Antibody variants against a STAS domain protein

The surface covered by this binder runs along one helix of the target, into the loop that follows it, and across a neighbouring hydrophobic patch that includes the N-terminus. The target is an anti-sigma-factor antagonist (STAS) domain protein from Sphingobacteriaceae, and the binder is an antibody Fv with a heavy chain (HC) and a light chain (LC). All structures and binding effects here are model predictions, so experiments might show something different.

Target sequence: MIEITTHQNYYIAKIKFAEANMEQSDLFKQEIINELDSGHTHILISFENVNYIDSSFLGALVTSLKHAMAMGGDIAVYGLNENISQLFELIRMNKVFKVFKDLPGSYQAGWIA

Starting design: VH: QVQLQESGPGLVKPSETLSLTCTVSGFPVSYRWLHWVRQAPGKGLEWLGVIKVFGGTDYNTPFTSRLTISVDTSKNQFSLKLSSVTAADTAVYYCARQGDGAGLHWGQGTLVTVSS VL: EIVLTQSPDFQSVTPKEKVTITCRASQSVGSYFHWYQQKPDQSPKLLIKHVSQSLSGIPSRFSGSGSGTDFTLTINSLEAEDAATYYCQQNYGGTMTFGQGTKLEIK

In silico complex, binder last:
Amino acid sequence: MIEITTHQNYYIAKIKFAEANMEQSDLFKQEIINELDSGHTHILISFENVNYIDSSFLGALVTSLKHAMAMGGDIAVYGLNENISQLFELIRMNKVFKVFKDLPGSYQAGWIA
Amino acid sequence: QVQLQESGPGLVKPSETLSLTCTVSGFPVSYRWLHWVRQAPGKGLEWLGVIKVFGGTDYNTPFTSRLTISVDTSKNQFSLKLSSVTAADTAVYYCARQGDGAGLHWGQGTLVTVSS
Amino acid sequence: EIVLTQSPDFQSVTPKEKVTITCRASQSVGSYFHWYQQKPDQSPKLLIKHVSQSLSGIPSRFSGSGSGTDFTLTINSLEAEDAATYYCQQNYGGTMTFGQGTKLEIK
């Protein structure tokens, strides 16, 4: 499941499931888009509990980012494990998303990038 | 095509609990973002609350101590319980689904009268 | 709580005329602002989302404008079927409030 909290003006979505796959992708996308549509325009997603991600979830993540950008917002991610970080680099997701190793210490870094 | 239909008793006694069910078709209630809104006779619209997927529930402040929204995925229904009702709770109650762009898609509404 | 105040409360209007309804928010709601139409004995219907975004099935004579705290619904050529109560609604920050409503009647 996803836990929602707030940290320094970012709306933090902490993924609680270990496998970010097709079974989770529609619910994830729906929740994030609905939070964006409720005025939470800057969302930071924690992958700290995530061991695996597939193409369906990546697609949901990209769709969510496109929605955020259309509203003048953004989606950033943190806590990728080594395998997922390498996947992000391979498919150039790190050029699309702001990626942090850990929860950023400052929202200024998240806003300015 | 998404359809929402409210059901429940039309008359509730003061101090008792108002209980309503919304039956949903064309949309899985497990996707949540389901709202209750009410309208006292001849009055405007009052948002009661929303149930989300992971973010729990958000209730309008006056109702936080009395209101519970819950989901029954096996019946594709969600419900409202409002405890300790008074005549001021007499209203048409609408269930609604949050759609694209946060617009609400409403049920037909059901009148609940709180009276002795 | 974000309070929405509509103006006017009531208006009697001749068909084909332009109608303007305003809504003022007690604080900025950005683009998280919507208009609903409620015909007698019916549930509300979403008319305009995100200030000015049109919806499929809604006549083009309905348009919305505004920003921040001040918003306007315009009906450019009123038709008899437009007799209804109109509500503004905001959802900034996840909570929703509605304006008190504006009732339009046909002369």

Residues are numbered sequentially along each chain, without an antibody numbering scheme. Binder residues carry HC or LC, and all others belong to the target. Each design is made from the parent, the best design so far, and compared with it.

In CDR-H2, HC V53, HC F54 and HC G55 all hydrogen-bond to E31 through their backbones, and the phenylalanine also lies against M1, I2 and L27. What comes of swapping HC V to R at position 53, F to N at position 54 and G to W at position 55? Computed binding goes down sharply, and the parent stays. No reliable complex is predicted. The loop may no longer fit around E31, but no single swap can be blamed.

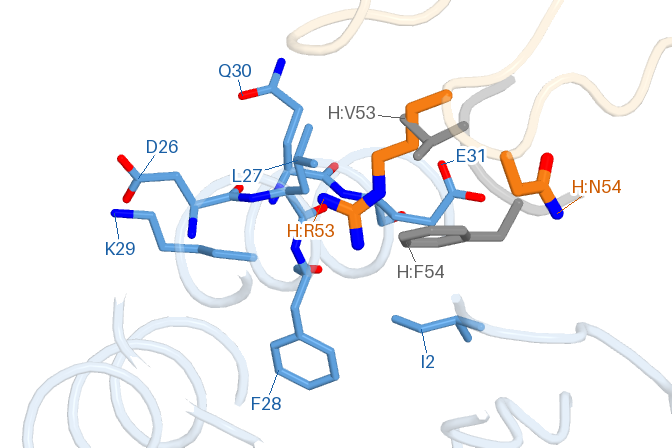
HC V to R at position 53 and F to N at position 54, laid onto the parent's pose near I2, L27 and E31, with old side chains gray, new ones orange and target residues blue. The close-ups each come from a single predicted structure, whose polar contacts are dashed; the discussion ignores those that don't recur across predictions.

HC V53 touches only E31. How does V to I at position 53 fare? It is predicted to strengthen binding, and this design becomes the parent. Isoleucine keeps the backbone hydrogen bond and also reaches L27 and Q30, so its extra carbon probably fills space along the helix.

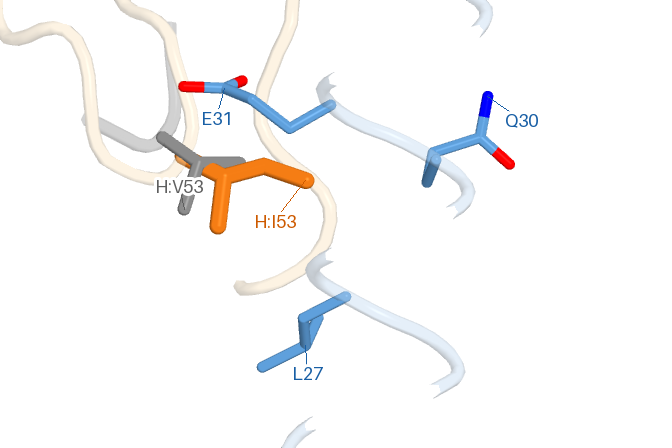
HC V to I at position 53, with L27, Q30 and E31.

LC N91, in CDR-L3, hydrogen-bonds to the backbone of D37. What does N to S at position 91 do? Computed binding stays about level, and the parent is kept. Serine only grazes D37 and S38, while LC Y92 gains contact with G39, which may offset the lost bond.

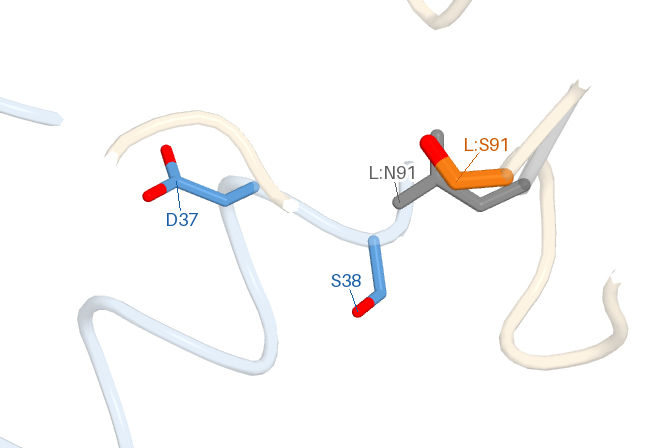
LC N to S at position 91, with D37 and S38.

HC K52 forms a salt bridge with E35 and a hydrogen bond with Y11, HC I53 rests on the helix, and LC Y32 in CDR-L1 covers D37, S38, G39, T41 and M71. What if HC K to Y at position 52, HC I to Q at position 53 and LC Y to H at position 32 come together? They are predicted to weaken binding greatly and are dropped. The binder's placement becomes uncertain. Losing the charge pair could contribute, though the swaps cannot be separated.

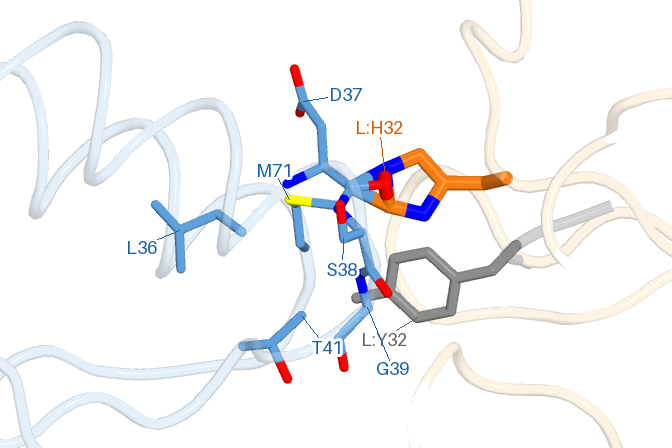
LC Y to H at position 32, with D37, S38, G39, T41 and M71.

HC F54 sits among M1, I2, F17, L27 and E31 in this parent. What follows from F to P at position 54? Computed binding goes far down, with no dependable pose, so phenylalanine stays. Proline lacks both the aromatic ring and the backbone NH that bonds to E31, and either loss could matter.

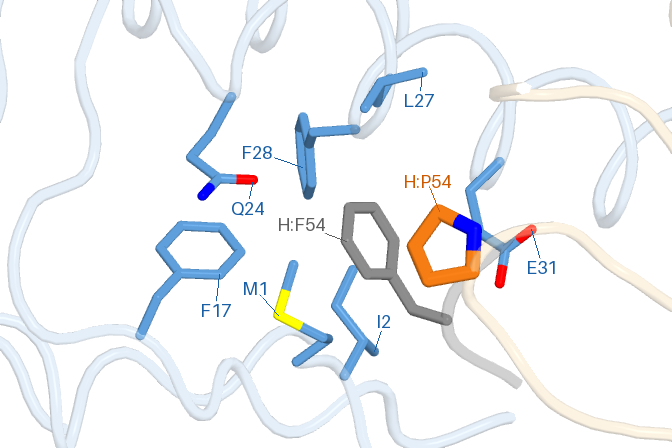
HC F to P at position 54, laid onto the parent's pose near M1, I2, F17, L27 and E31.

HC W33, in CDR-H1, hydrogen-bonds to E31 and lies across E31, N34 and E35. How does W to M at position 33 compare? The swap is predicted to weaken binding severely and is set aside. No clear binding arrangement emerges, perhaps because flexible methionine supplies neither the broad face nor the NH of the indole ring.

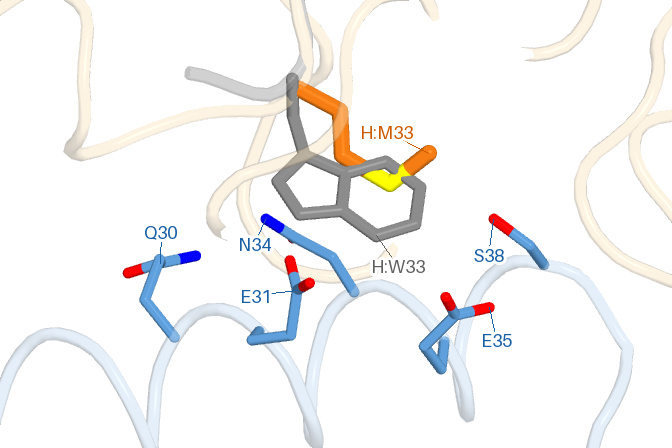
HC W to M at position 33, laid onto the parent's pose near E31, N34 and E35.

Back at LC N91, with its bond to the D37 backbone, what about N to T at position 91? Computed binding is essentially unchanged, and asparagine remains. Like serine, threonine only brushes D37 and S38 while LC Y92 meets G39, suggesting that this hydrogen bond is dispensable.

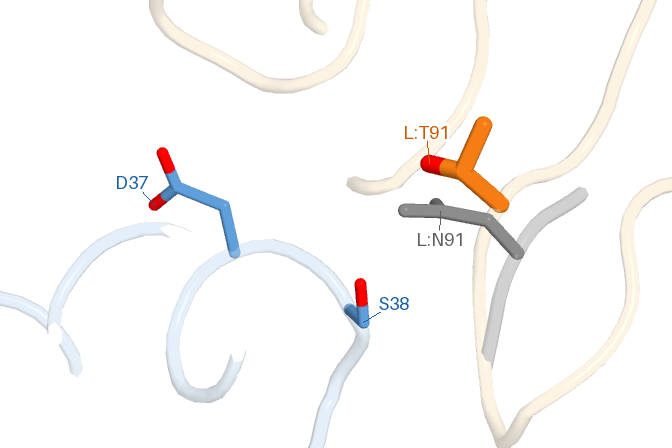
LC N to T at position 91, with D37 and S38.

What happens with HC W to T at position 33, where the indole spans E31, N34 and E35? Computed binding goes down steeply, and the parent stands. The complex cannot be modelled with confidence. Threonine can donate a hydrogen bond, but is probably too short to replace the ring's contacts.

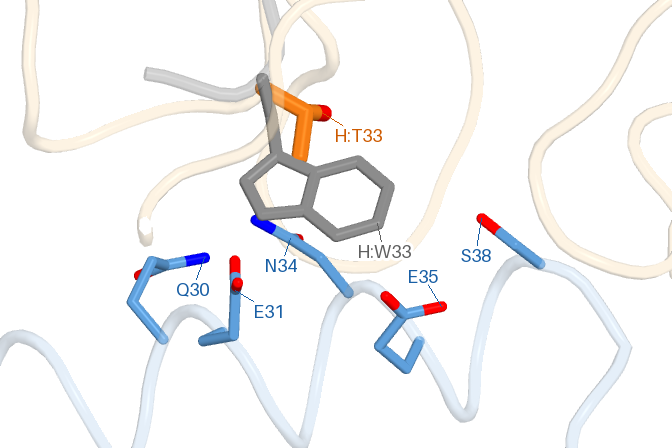
HC W to T at position 33, laid onto the parent's pose near E31, N34 and E35.

And HC W to F at position 33, which offers those same three target residues a different aromatic ring? This too is predicted to weaken binding greatly, and tryptophan is retained. Again there is no trustworthy pose. Aromatic character alone seems insufficient, which points to the indole's size, its bond to E31, or both.

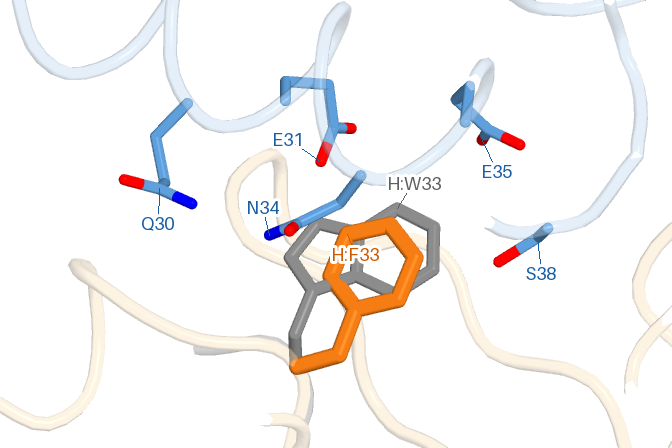
HC W to F at position 33, laid onto the parent's pose near E31, N34 and E35.

HC S30 skims L27, HC F54 occupies the hydrophobic patch, and LC G94 shares a backbone hydrogen bond with S38. What is the effect of HC S to Y at position 30, HC F to V at position 54 and LC G to N at position 94? Computed binding goes down a long way, and none is kept. With no reliable structure, reduced coverage of the patch is only one possible cause.

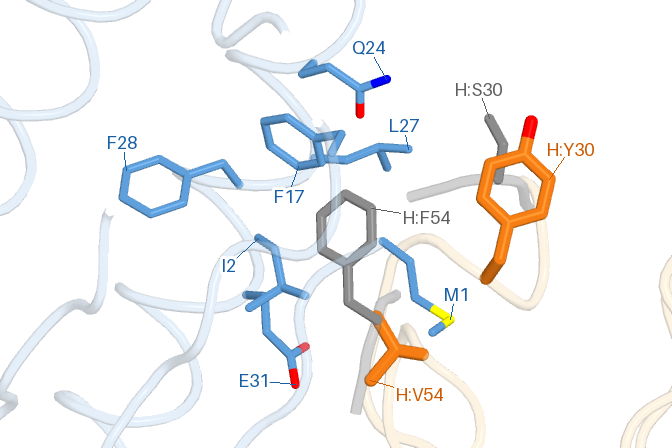
HC F to V at position 54 and S to Y at position 30, with M1, I2, F17, L27 and E31.

HC A102, in CDR-H3, rests against D37. What does A to G at position 102 bring? Computed binding goes up, making this the new parent. Glycine hardly meets D37, and LC Y92 gains contact with G39. That contact also appears in the neutral swaps of LC N91, so the contacts alone do not explain the gain. Removing the methyl group may let the loop settle more comfortably.

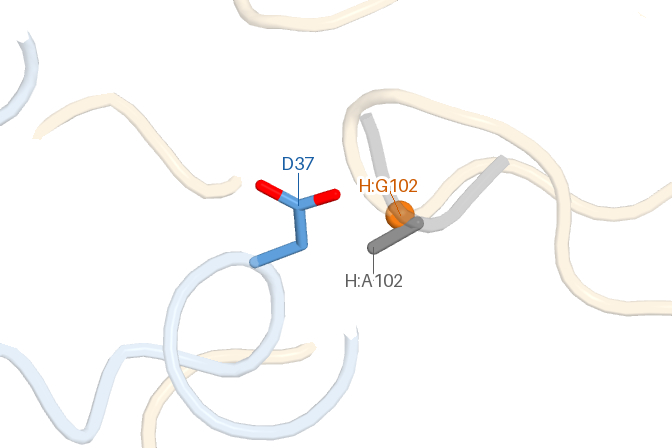
HC A to G at position 102, with D37.

HC I53 touches L27, Q30 and E31. How does I to V at position 53 play out in this parent? It is predicted to weaken binding, so isoleucine stays. Valine holds on to E31 but loses L27 and Q30, supporting the idea that the extra packing matters.

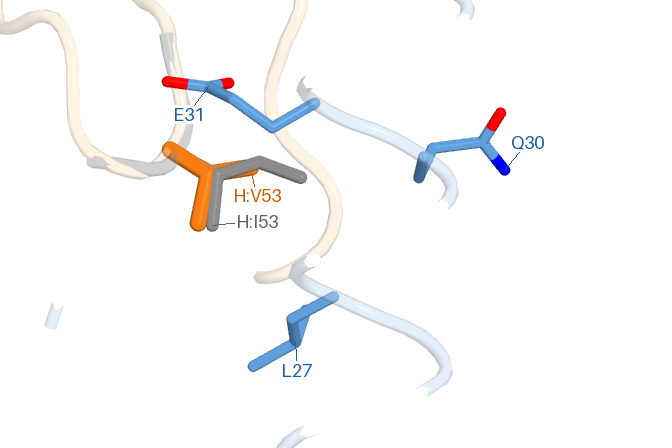
HC I to V at position 53, with L27, Q30 and E31.

HC F54 now contacts M1, I2, L27 and E31. Does F to Y at position 54 change anything? Computed binding holds roughly steady, and the parent is unchanged. Tyrosine preserves those contacts, reaches F28 and hydrogen-bonds to Q24. The cost of taking its hydroxyl out of water may cancel the benefit.

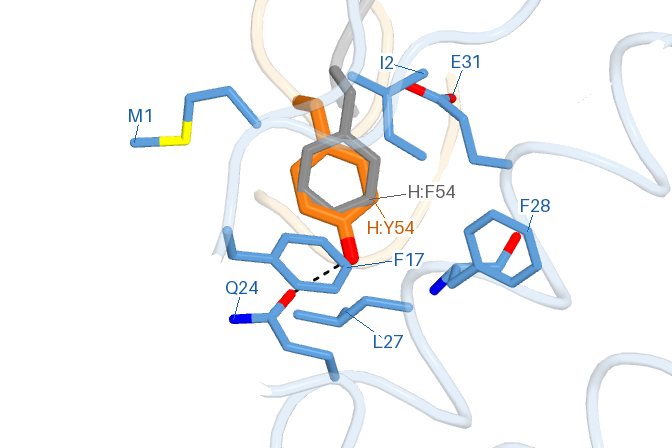
HC F to Y at position 54, with M1, I2, Q24, L27, F28 and E31.

HC Y31, in CDR-H1, leans on L27 and Q30. What results from Y to R at position 31? There is little change in computed binding, and the parent stays. Arginine touches L27 and forms a salt bridge with D26. Losses elsewhere may balance this: HC W33 stops packing against E31, and the hydrogen bonds from HC G55 to E31 and HC Q98 to S38 disappear.

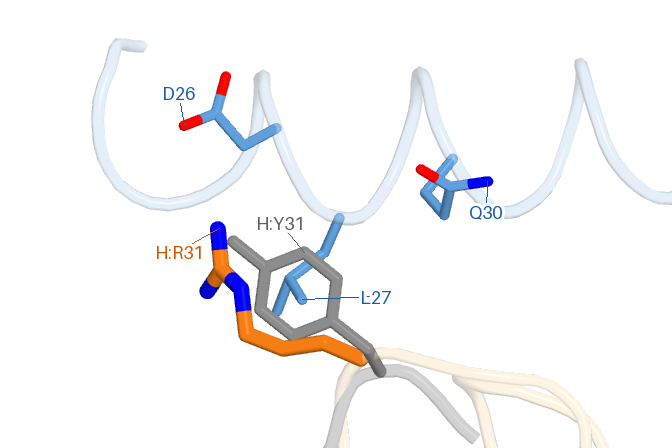
HC Y to R at position 31, with D26, L27 and Q30.

HC G55 bonds to E31 through its backbone. How does G to R at position 55 turn out? Computed binding goes down heavily, and glycine is kept. The prediction settles on no firm pose. A long side chain may not fit here, or the turn may need backbone angles that favor glycine.

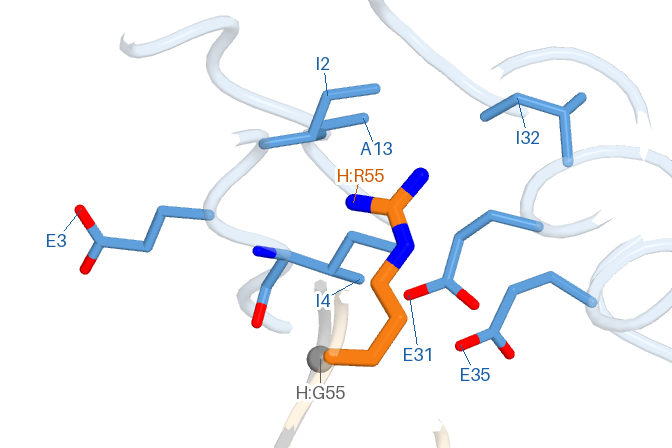
HC G to R at position 55, laid onto the parent's pose near I2, I4, E31, I32 and E35.

HC F54 covers the hydrophobic patch, HC G102 lies just at the edge of D37, and LC N91 bonds to that residue's backbone. What of HC F to I at position 54, HC G to N at position 102 and LC N to R at position 91? Together they are predicted to weaken binding greatly, and the parent remains. No convincing complex results. Ring loss and crowding near D37 are both plausible, but neither is isolated.

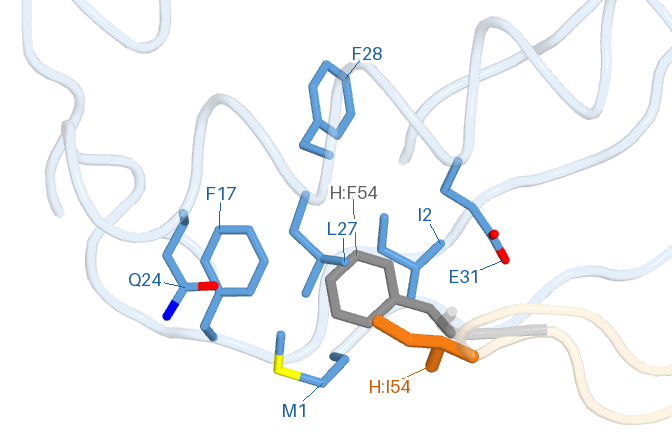
HC F to I at position 54, with M1, I2, L27 and E31.

HC I53 combines packing against L27, Q30 and E31 with a backbone bond to E31. Where does I to M at position 53 lead? Computed binding goes down sharply, so isoleucine is retained. Methionine touches the same residues, but HC positions 53, 54 and 55 all lose their backbone bonds to E31. HC Y31 also leaves Q30, while HC W33 picks up S38. The longer, unbranched side chain probably displaces the loop.

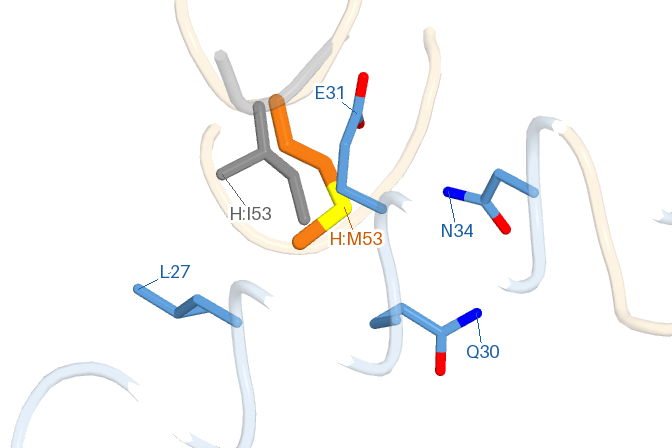
HC I to M at position 53, with L27, Q30, E31 and N34.

HC Y31 meets L27 and Q30, HC F54 lies in the hydrophobic patch, and LC V51 in CDR-L2 has no lasting target contact. What happens with HC Y to R at position 31, HC F to Y at position 54 and LC V to A at position 51? The combination is predicted to strengthen binding, and all three swaps are carried forward. HC R31 touches L27, without the salt bridge to D26. HC Y54 adds packing against F17 and F28, and hydrogen bonds to Q24 and the F28 backbone. The contacts lost elsewhere with HC R31 alone are lost again. Each HC swap is neutral by itself, and LC A51, which also makes no steady contact, is never tested alone, so the credit belongs to the set.

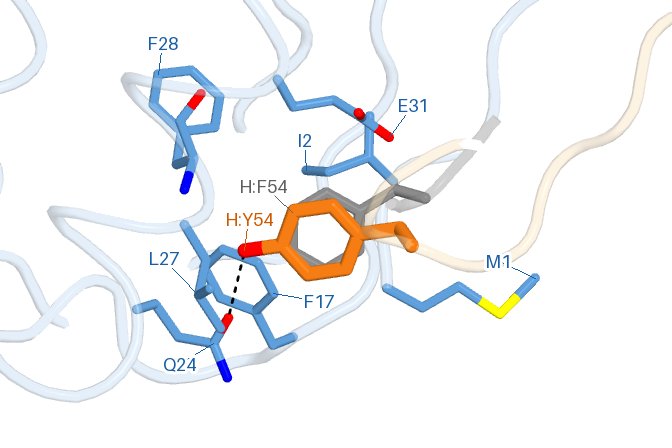
HC F to Y at position 54, with M1, I2, F17, Q24, L27, F28 and E31.

This last design is the best overall, with computed binding far above the start and a confidently predicted interface. It differs from the start by HC R31, HC I53, HC Y54, HC G102 and LC A51.

Final design: VH: QVQLQESGPGLVKPSETLSLTCTVSGFPVSRRWLHWVRQAPGKGLEWLGVIKIYGGTDYNTPFTSRLTISVDTSKNQFSLKLSSVTAADTAVYYCARQGDGGGLHWGQGTLVTVSS VL: EIVLTQSPDFQSVTPKEKVTITCRASQSVGSYFHWYQQKPDQSPKLLIKHASQSLSGIPSRFSGSGSGTDFTLTINSLEAEDAATYYCQQNYGGTMTFGQGTKLEIK

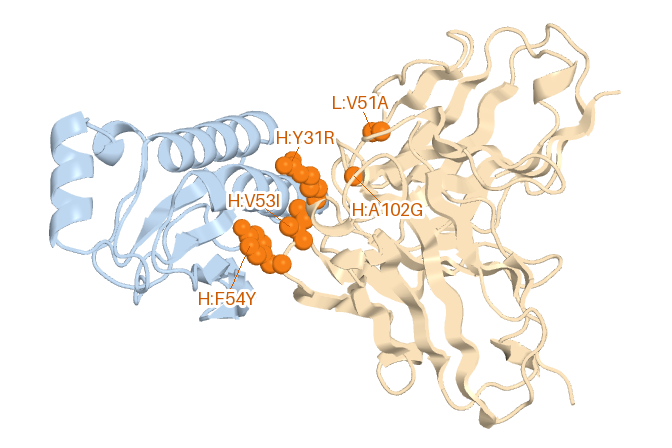
The whole final complex, with the target pale blue, the binder pale orange and side chains that differ from the start as orange spheres.

Along the target's helix, the predictions favor a binder built around E31. That means tryptophan at HC position 33 and a CDR-H2 backbone placed to donate hydrogen bonds, with isoleucine at HC position 53 and glycine at HC position 55. HC position 54 suits an aromatic ring over the hydrophobic patch, either phenylalanine or tyrosine, and HC position 31 accepts tyrosine or arginine. HC K52 pairs with E35 in the best design, though its contribution is not tested alone.

Around D37, S38 and G39, the predictions favor glycine over alanine at HC position 102 and tolerate small polar residues at LC position 91. The modelled interface here uses the ring of LC Y32 and backbone bonds from HC G101, LC G93 and LC G94. The clearest changes to avoid, judging by computed binding, are a smaller residue in place of HC W33, methionine or valine at HC position 53, proline at HC position 54 and arginine at HC position 55.